Designing a minibinder against BatC

The target was the BatC protein from Bacteroides.

Target sequence: MYISSCKYILSAILLIFTINVAAQKAERDYIRKGNRLFNDSTFVEAEVNYRKALEVNPKSTVSMYNLGNTLSQQQKFKEAMEQYVAASNIEKDKPNKLIFTTIWECFFRRLKIMLKR

Starting binder sequence: SERIAKEAEKLFREIDRYMRKFVDKPRLTKEDRKEIRKQLKKFRKKAEKFPPDIRELFEELIDIQEAWVESNE

The two are predicted to dock like this:
Amino acid sequence: MYISSCKYILSAILLIFTINVAAQKAERDYIRKGNRLFNDSTFVEAEVNYRKALEVNPKSTVSMYNLGNTLSQQQKFKEAMEQYVAASNIEKDKPNKLIFTTIWECFFRRLKIMLKR
Amino acid sequence: SERIAKEAEKLFREIDRYMRKFVDKPRLTKEDRKEIRKQLKKFRKKAEKFPPDIRELFEELIDIQEAWVESNE
């Protein structure tokens, strides 16, 4: 009984490990696709790929920043800020300077657009 | 409208300059957090004078800064 149960437990651990490795690859692939589309200024399609990366890894701060930047290019500033804030909440002990600069650039761009009217 | 644009840009730069003092700190002291909350309250009051769209933008910015201050406790 114990030996059979150990085999099933070990098999489940290996399966979980394999699923995690595949998920990491899928996340990276979606990020790479999003980056290519972003660089080509196809922001709607870039957004789709970064959102898929977040479905695979909901804590992917790289995907949150890239999604935020993509949304900012589409002038969806509120949604962009939500992504930046979400990333900052996960990366509390990482450089506040990058998050600060990104947030301030997003708000400044939004303000300048409002004031041109 | 040009006067409102100048005033809004001035307030934005004022908030930016103030908050940059604390960005490089690895951790905020209890006294820092109190002072920042007080100053953010003053900025919020200054923003009340603007048209609704501009006022709401500043309120969102200030809300994010308040959340950041709270997360550094």
């Amino acid at each position: 009984m114990y030996i059979s149960s150990c085999k099933y437990i070990l098999s489940a651990i290996l399966l979980i490990f394999t699923i995690n490795v595949a998920a990491q690859k899928a996340e990276r692939d979606y990020i790479r696709k999003g980056n290519r589309l972003f660089n080509d200024s196809t922001f709607v399609e870039a957004e789709v790929n970064y959102r898929k990366a977040l479905e695979v890894n909901p804590k992917s701060t790289v995907s949150m920043y890239n999604l935020g930047n993509t949304l900012s290019q589409q002038q969806k500033f509120k949604e962009a800020m939500e992504q930046y804030v979400a990333a900052s909440n996960i990366e509390k002990d990482k450089p506040n300077k990058l998050i600060f600069t990104t947030i301030w650039e997003c708000f400044f761009r939004r303000l300048k657009i409002m004031l041109k009217r | 409208s040009e006067r409102i644009a100048k005033e809004a840009e001035k307030l934005f730069r004022e908030i930016d300059r103030y908050m940059r003092k604390f960005v490089d700190k690895p951790r905020l002291t209890k006294e820092d957090r109190k002072e920042i909350r007080k100053q953010l309250k003053k900025f919020r009051k200054k923003a009340e004078k603007f048209p609704p769209d501009i006022r709401e933008l500043f309120e969102e910015l200030i809300d994010i800064q308040e959340a950041w201050v709270e997360s550094n406790e």

All structures and binding outcomes here were computed predictions, not measurements.

The first candidate carried the binder mutations A5->M, V23->I and W68->Y. A5 had rested on target L115 and V23 on target K97 and F100, while W68 grazed N96. The mutations appeared to impair predicted binding, so the starting design remained the baseline. No reliable complex emerged to show why.

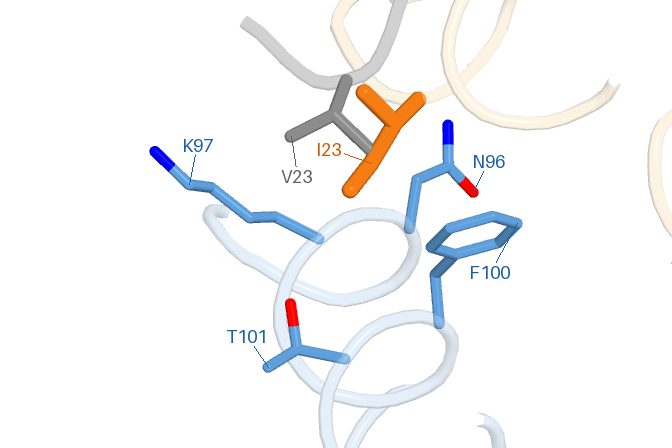
V23->I beside target N96, K97, F100 and T101, with the old side chain gray, the new one orange and target residues blue. Here and below, any dashes link polar atoms that lie close in one sampled model; the text goes by what most predictions agree on, which may be fewer bonds.

D16->G and L61->V changed an aspartate lying against target W104 and a leucine against W104 and F107. The modelled interaction was strengthened, and this candidate became the baseline. V61 kept both aromatic partners, G16 only brushed F100 and W104, and binder I54 gained target L115. Removing a charge from beside the tryptophan may have helped, as may the more compact valine.

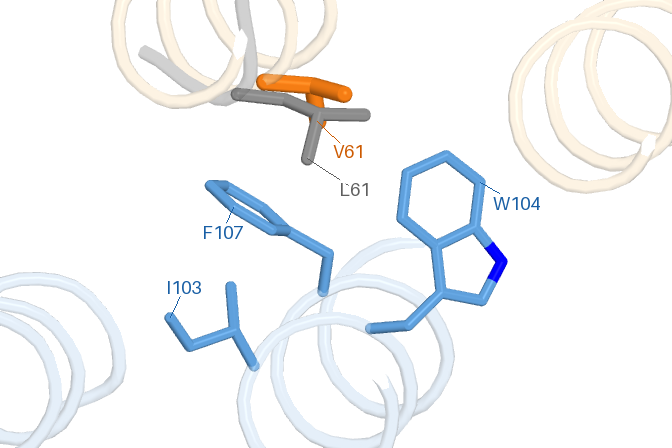
L61->V beside target I103, W104 and F107.

Next came E9->I, I54->V and S71->R. E9 had touched target F108 and formed a salt bridge with K112, I54 lay on L115, and S71 had no steady partner. The candidate was predicted to bind about as well as the baseline and was not kept. I9 reached L115, V54 made only glancing contacts, and R71 hydrogen-bonded to target N89, so gains may have offset losses.

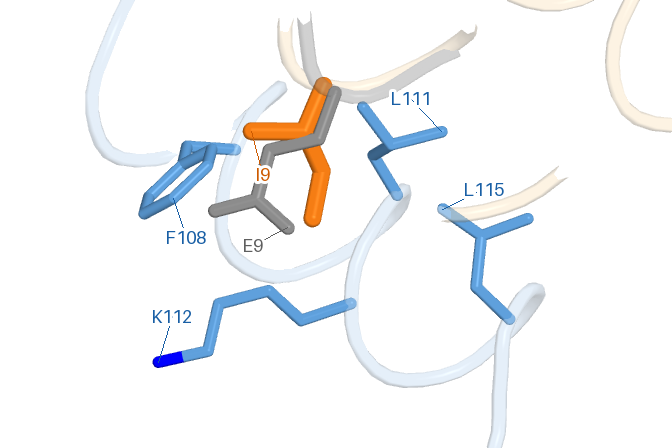
E9->I beside target F108, L111, K112 and L115.

K21->V and D24->A removed two charges from the first helix, where K21 had no lasting target contact and D24 grazed target K97. Relative to the baseline, they seemed to strongly disfavor complex formation in the model and were discarded. The binder could not be placed reliably, and such sparse original contacts did not explain the loss.

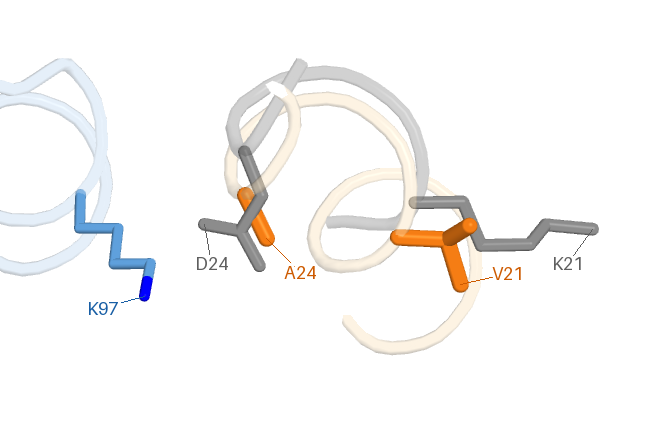
D24->A and K21->V, with target K97.

In the third helix, L57->F replaced a leucine touching target R110, L111 and M114, and A67->I an alanine with no steady partner. Predicted binding probably improved, and both mutations entered the baseline. F57 added target F107 to the leucine's contacts, while I67 reached K78 and M81. The larger side chains plausibly buried more nonpolar surface, though neither was tried alone.

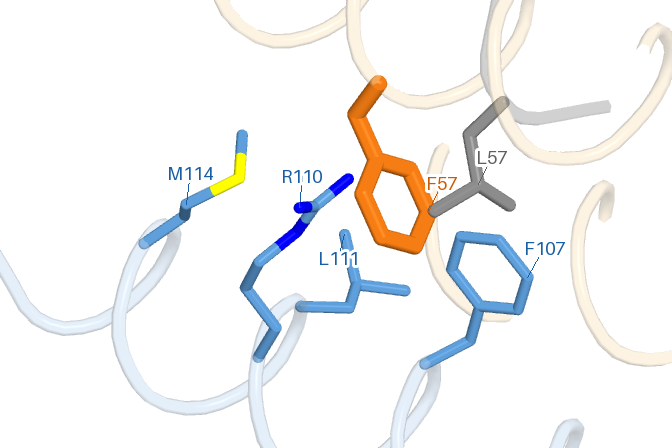
L57->F beside target F107, R110, L111 and M114.

Another candidate combined E9->N, M19->R and E60->K. E9 now lay on target L115, M19 on F100, and E60 on F107 with a salt bridge to R110. The mutations appeared to impair computed binding and were dropped. N9 shifted to target R117 and R19 hydrogen-bonded to T101, but K60 put a positive charge near R110. That repulsion may have outweighed the new contacts.

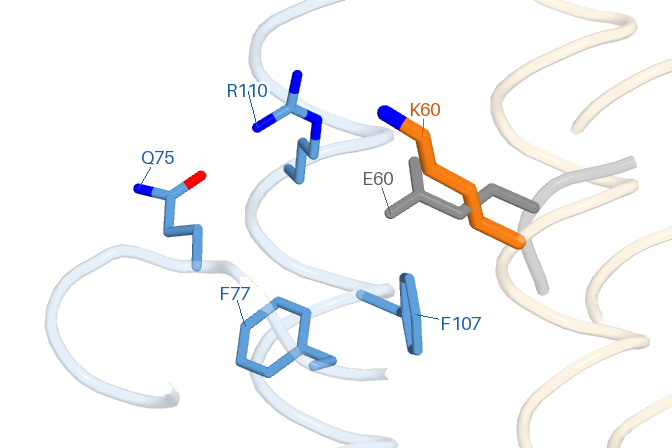
E60->K beside target Q75, F77, F107 and R110.

F12->W, R20->A and Q65->G followed. F12 had nestled among target W104, F107, F108 and L111, R20 lay on F100 near the like-charged K97, and Q65 skimmed F100 and W104. The predicted interaction was weakened, and the baseline stood. W12 reached no new partners, while A20 and G65 had no steady ones. Extra ring bulk, lost contact with F100 or glycine's tendency to loosen helices could each have contributed.

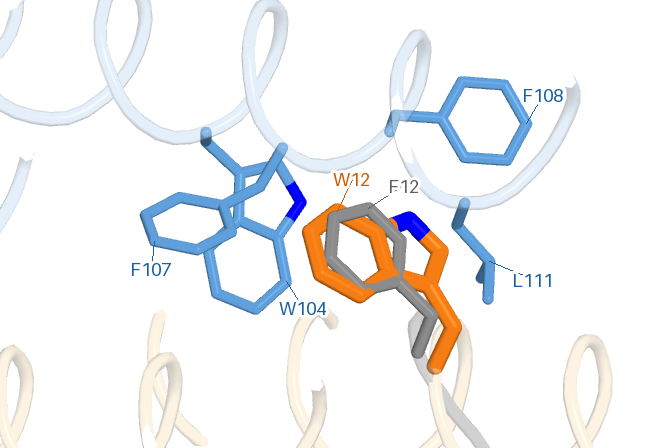
F12->W beside target W104, F107, F108 and L111.

F57->Y, V61->E and I67->V altered three nonpolar contacts: F57 with target F107, R110, L111 and M114, V61 with W104 and F107, and I67 with K78 and M81. The candidate was a worse predicted binder than the baseline and was set aside. Y57 added a hydrogen bond to the F107 backbone and V67 kept its partners, but binder E61 and I15 both lost target W104. A carboxylate, costly to strip of water, probably suited this aromatic patch poorly.

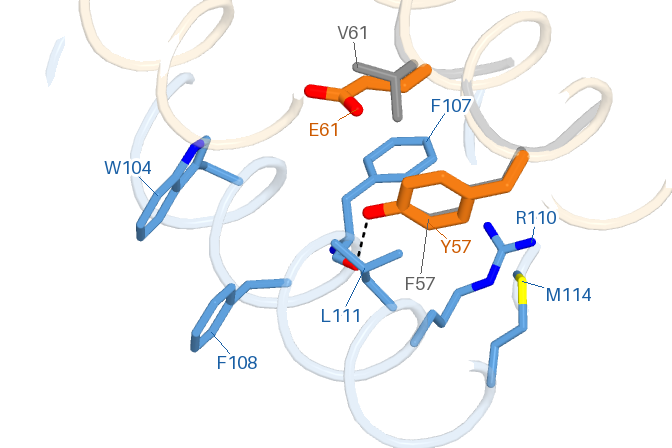
F57->Y and V61->E beside target W104, F107, F108, R110, L111 and M114.

D24->N changed the aspartate grazing target K97, and F57->R the ring lying on F107, R110, L111 and M114. The pair seemed to sharply disfavor modelled complex formation and was rejected. No dependable structure resulted, but arginine would presumably have brought a charge into a largely hydrophobic site beside the positive R110.

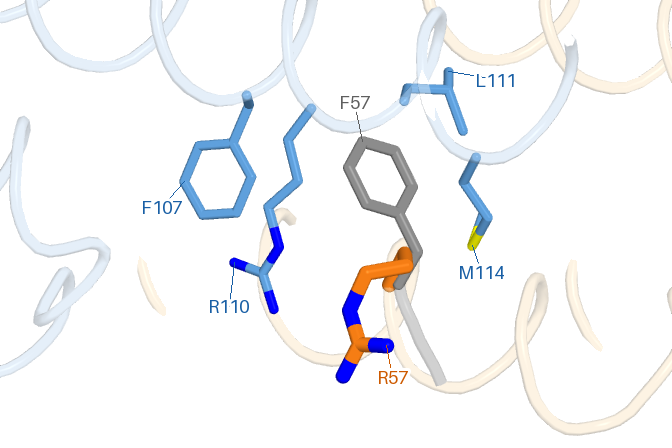
F57->R, with target F107, R110, L111 and M114.

V61->M and I67->Y enlarged the valine on target W104 and F107 and the isoleucine on K78 and M81. Predicted binding probably persisted unchanged, and the baseline was retained. M61 kept only F107, whereas Y67 extended to target E82 and V85, perhaps compensating.

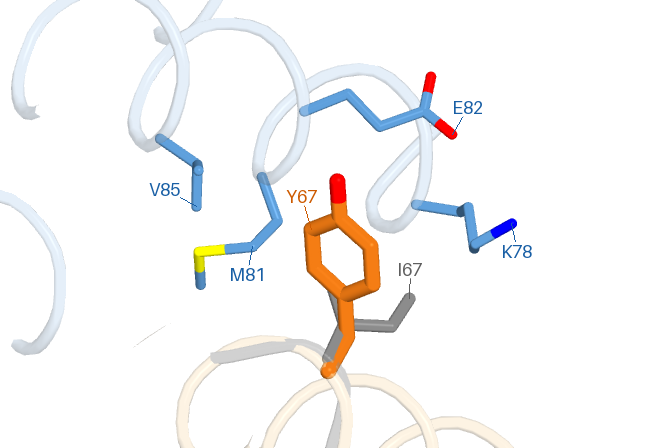
I67->Y beside target K78, M81, E82 and V85.

D53->G was paired with I64->K. D53 had only brushed target M114, while I64 sat among F77, K78, I103 and F107. The mutations appeared to impair predicted binding severely and were not adopted. No trustworthy complex was obtained. Lysine may have been ill suited to nonpolar surroundings next to target K78, and glycine may have destabilized the helix.

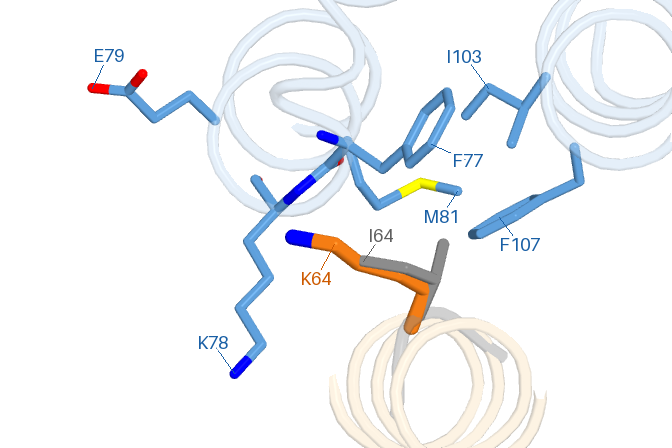
I64->K laid onto the earlier design's pose, beside target F77, K78, E79, M81, I103 and F107.

V61->L and I64->M changed the valine on target W104 and F107 and that same isoleucine. The computed interaction was weakened, leaving the baseline in place. L61 kept both partners, but M64 traded target F77 and K78 for M81, with which binder I67 and W68 lost contact. The longer side chains may have crowded this face of the helix.

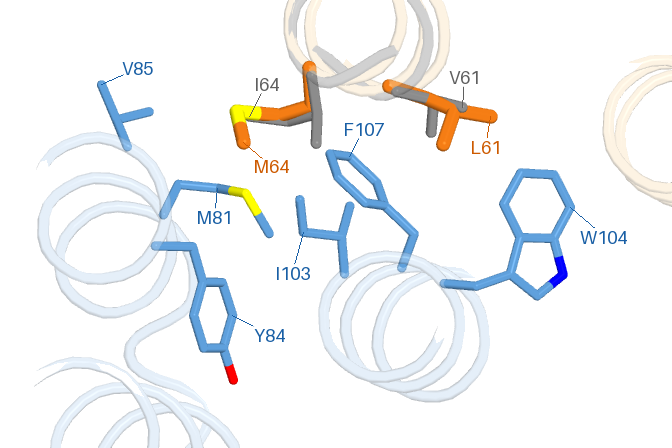
I64->M and V61->L, with the old binder laid onto the new pose, beside target M81, Y84, V85, I103, W104 and F107.

E9->L, I64->V and N72->Q came next. E9 had touched target L115, I64 lay among F77, K78, I103 and F107, and N72 skimmed K94 and N96. The mutations seemed to strongly favor predicted complex formation, and the candidate became the baseline. L9 stayed on L115, V64 exchanged I103 for M81, and Q72 remained peripheral. Binder E60 moved from target F107 to F77, and binder D63 gained K78. Valine may have let the helix settle more snugly, and leucine suited its nonpolar partner, but their contributions could not be separated.

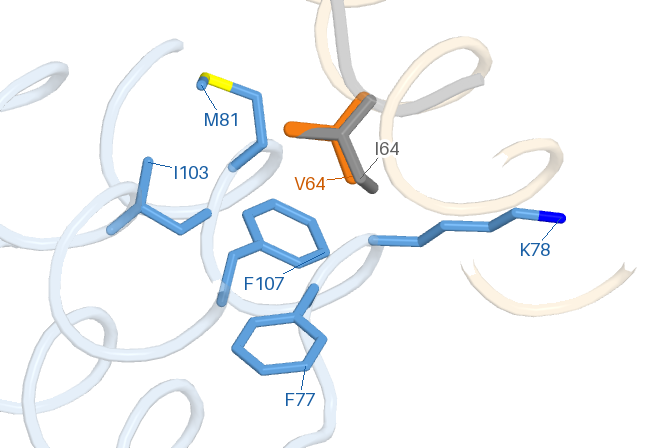
I64->V beside target F77, K78, M81, I103 and F107.

D24->A and F58->Y changed the aspartate at the edge of target K97 and a phenylalanine with no steady target partner. Modelled binding probably stayed the same, and neither was kept. A24 still grazed K97, and Y58 just reached L111. This tolerance cast suspicion on K21->V in the earlier pairing with D24->A, although the baseline had since changed.

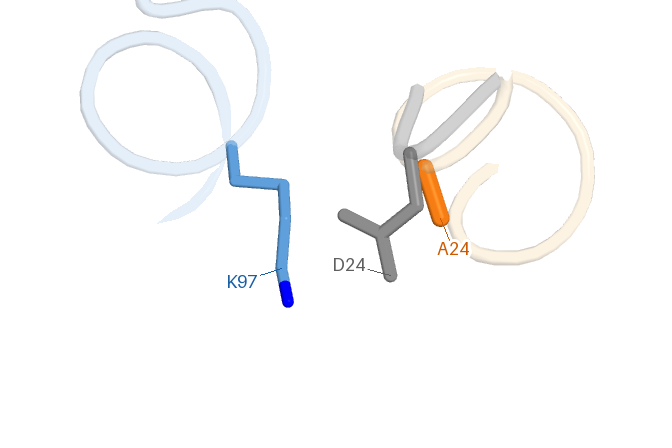
D24->A beside target K97.

R13->A and V69->A shortened two side chains that had no lasting hold on the target. They appeared to impair predicted binding greatly and were discarded. Neither alanine made steady contact, though binder R20 lost target F100 and binder E60 regained F107. These shifts hardly explained so large a loss, which may have arisen within the binder's own fold.

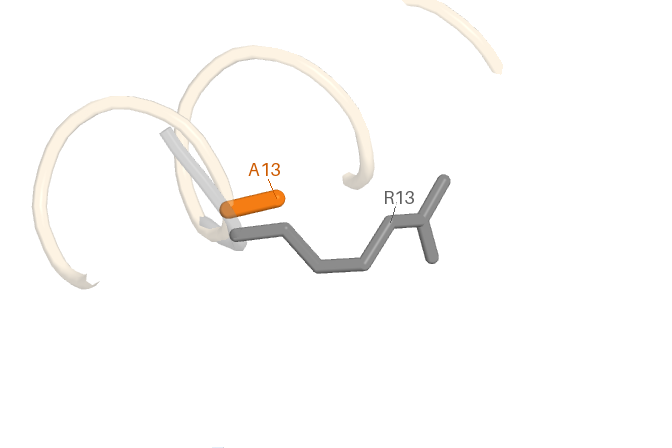
R13->A, with no target residue close enough to draw.

E35->R and K46->R in the second helix, with E56->N in the third, also changed residues without steady target partners. The predicted interaction was preserved, and the baseline stayed. The new side chains likewise made no lasting contact, which probably explained their lack of effect.

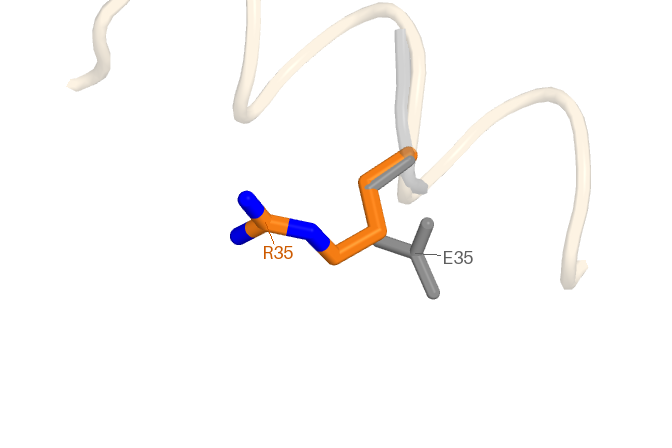
E35->R, with no target residue close enough to draw.

The best design carried E9->L, D16->G, L57->F, L61->V, I64->V, A67->I and N72->Q, and was predicted to bind far better than the start.

Final binder sequence: SERIAKEALKLFREIGRYMRKFVDKPRLTKEDRKEIRKQLKKFRKKAEKFPPDIREFFEEVIDVQEIWVESQE

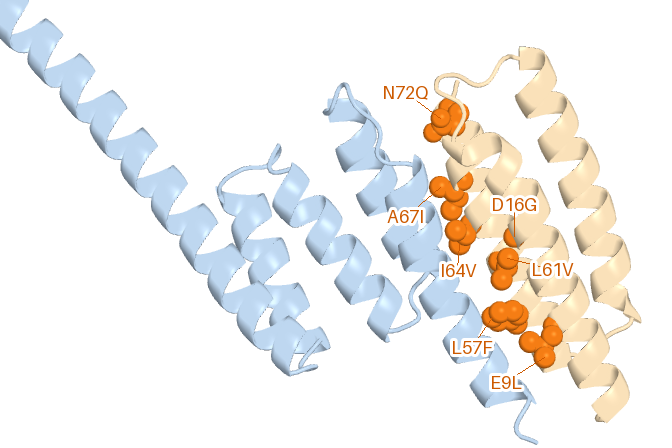
The whole final complex, with the target pale blue, the binder pale orange and side chains that differ from the start as orange spheres.

The predictions favored a largely hydrophobic face built from the binder's first and third helices, although mutations always came in groups and individual preferences remained inferences. On the first helix, A5, A8 and L9 gathered around target L115, F12 lay among W104, F107, F108 and L111, I15 touched W104, and M19, R20 and V23 covered F100. On the third, the favored side chains were phenylalanine at 57 against target F107, R110, L111 and M114, compact valines at 61 and 64 around F107, and a sizeable hydrophobic residue at 67 against K78 and M81. Binder D63 added a salt bridge to target K78, and binder W68 a hydrogen bond to target N96. The predictions disfavored candidates with charges at binder positions 57, 61 or 64, lysine at 60, or a long side chain at 64. They also argued for caution in replacing binder R13, K21 and V69, even though these made no steady contact with the target.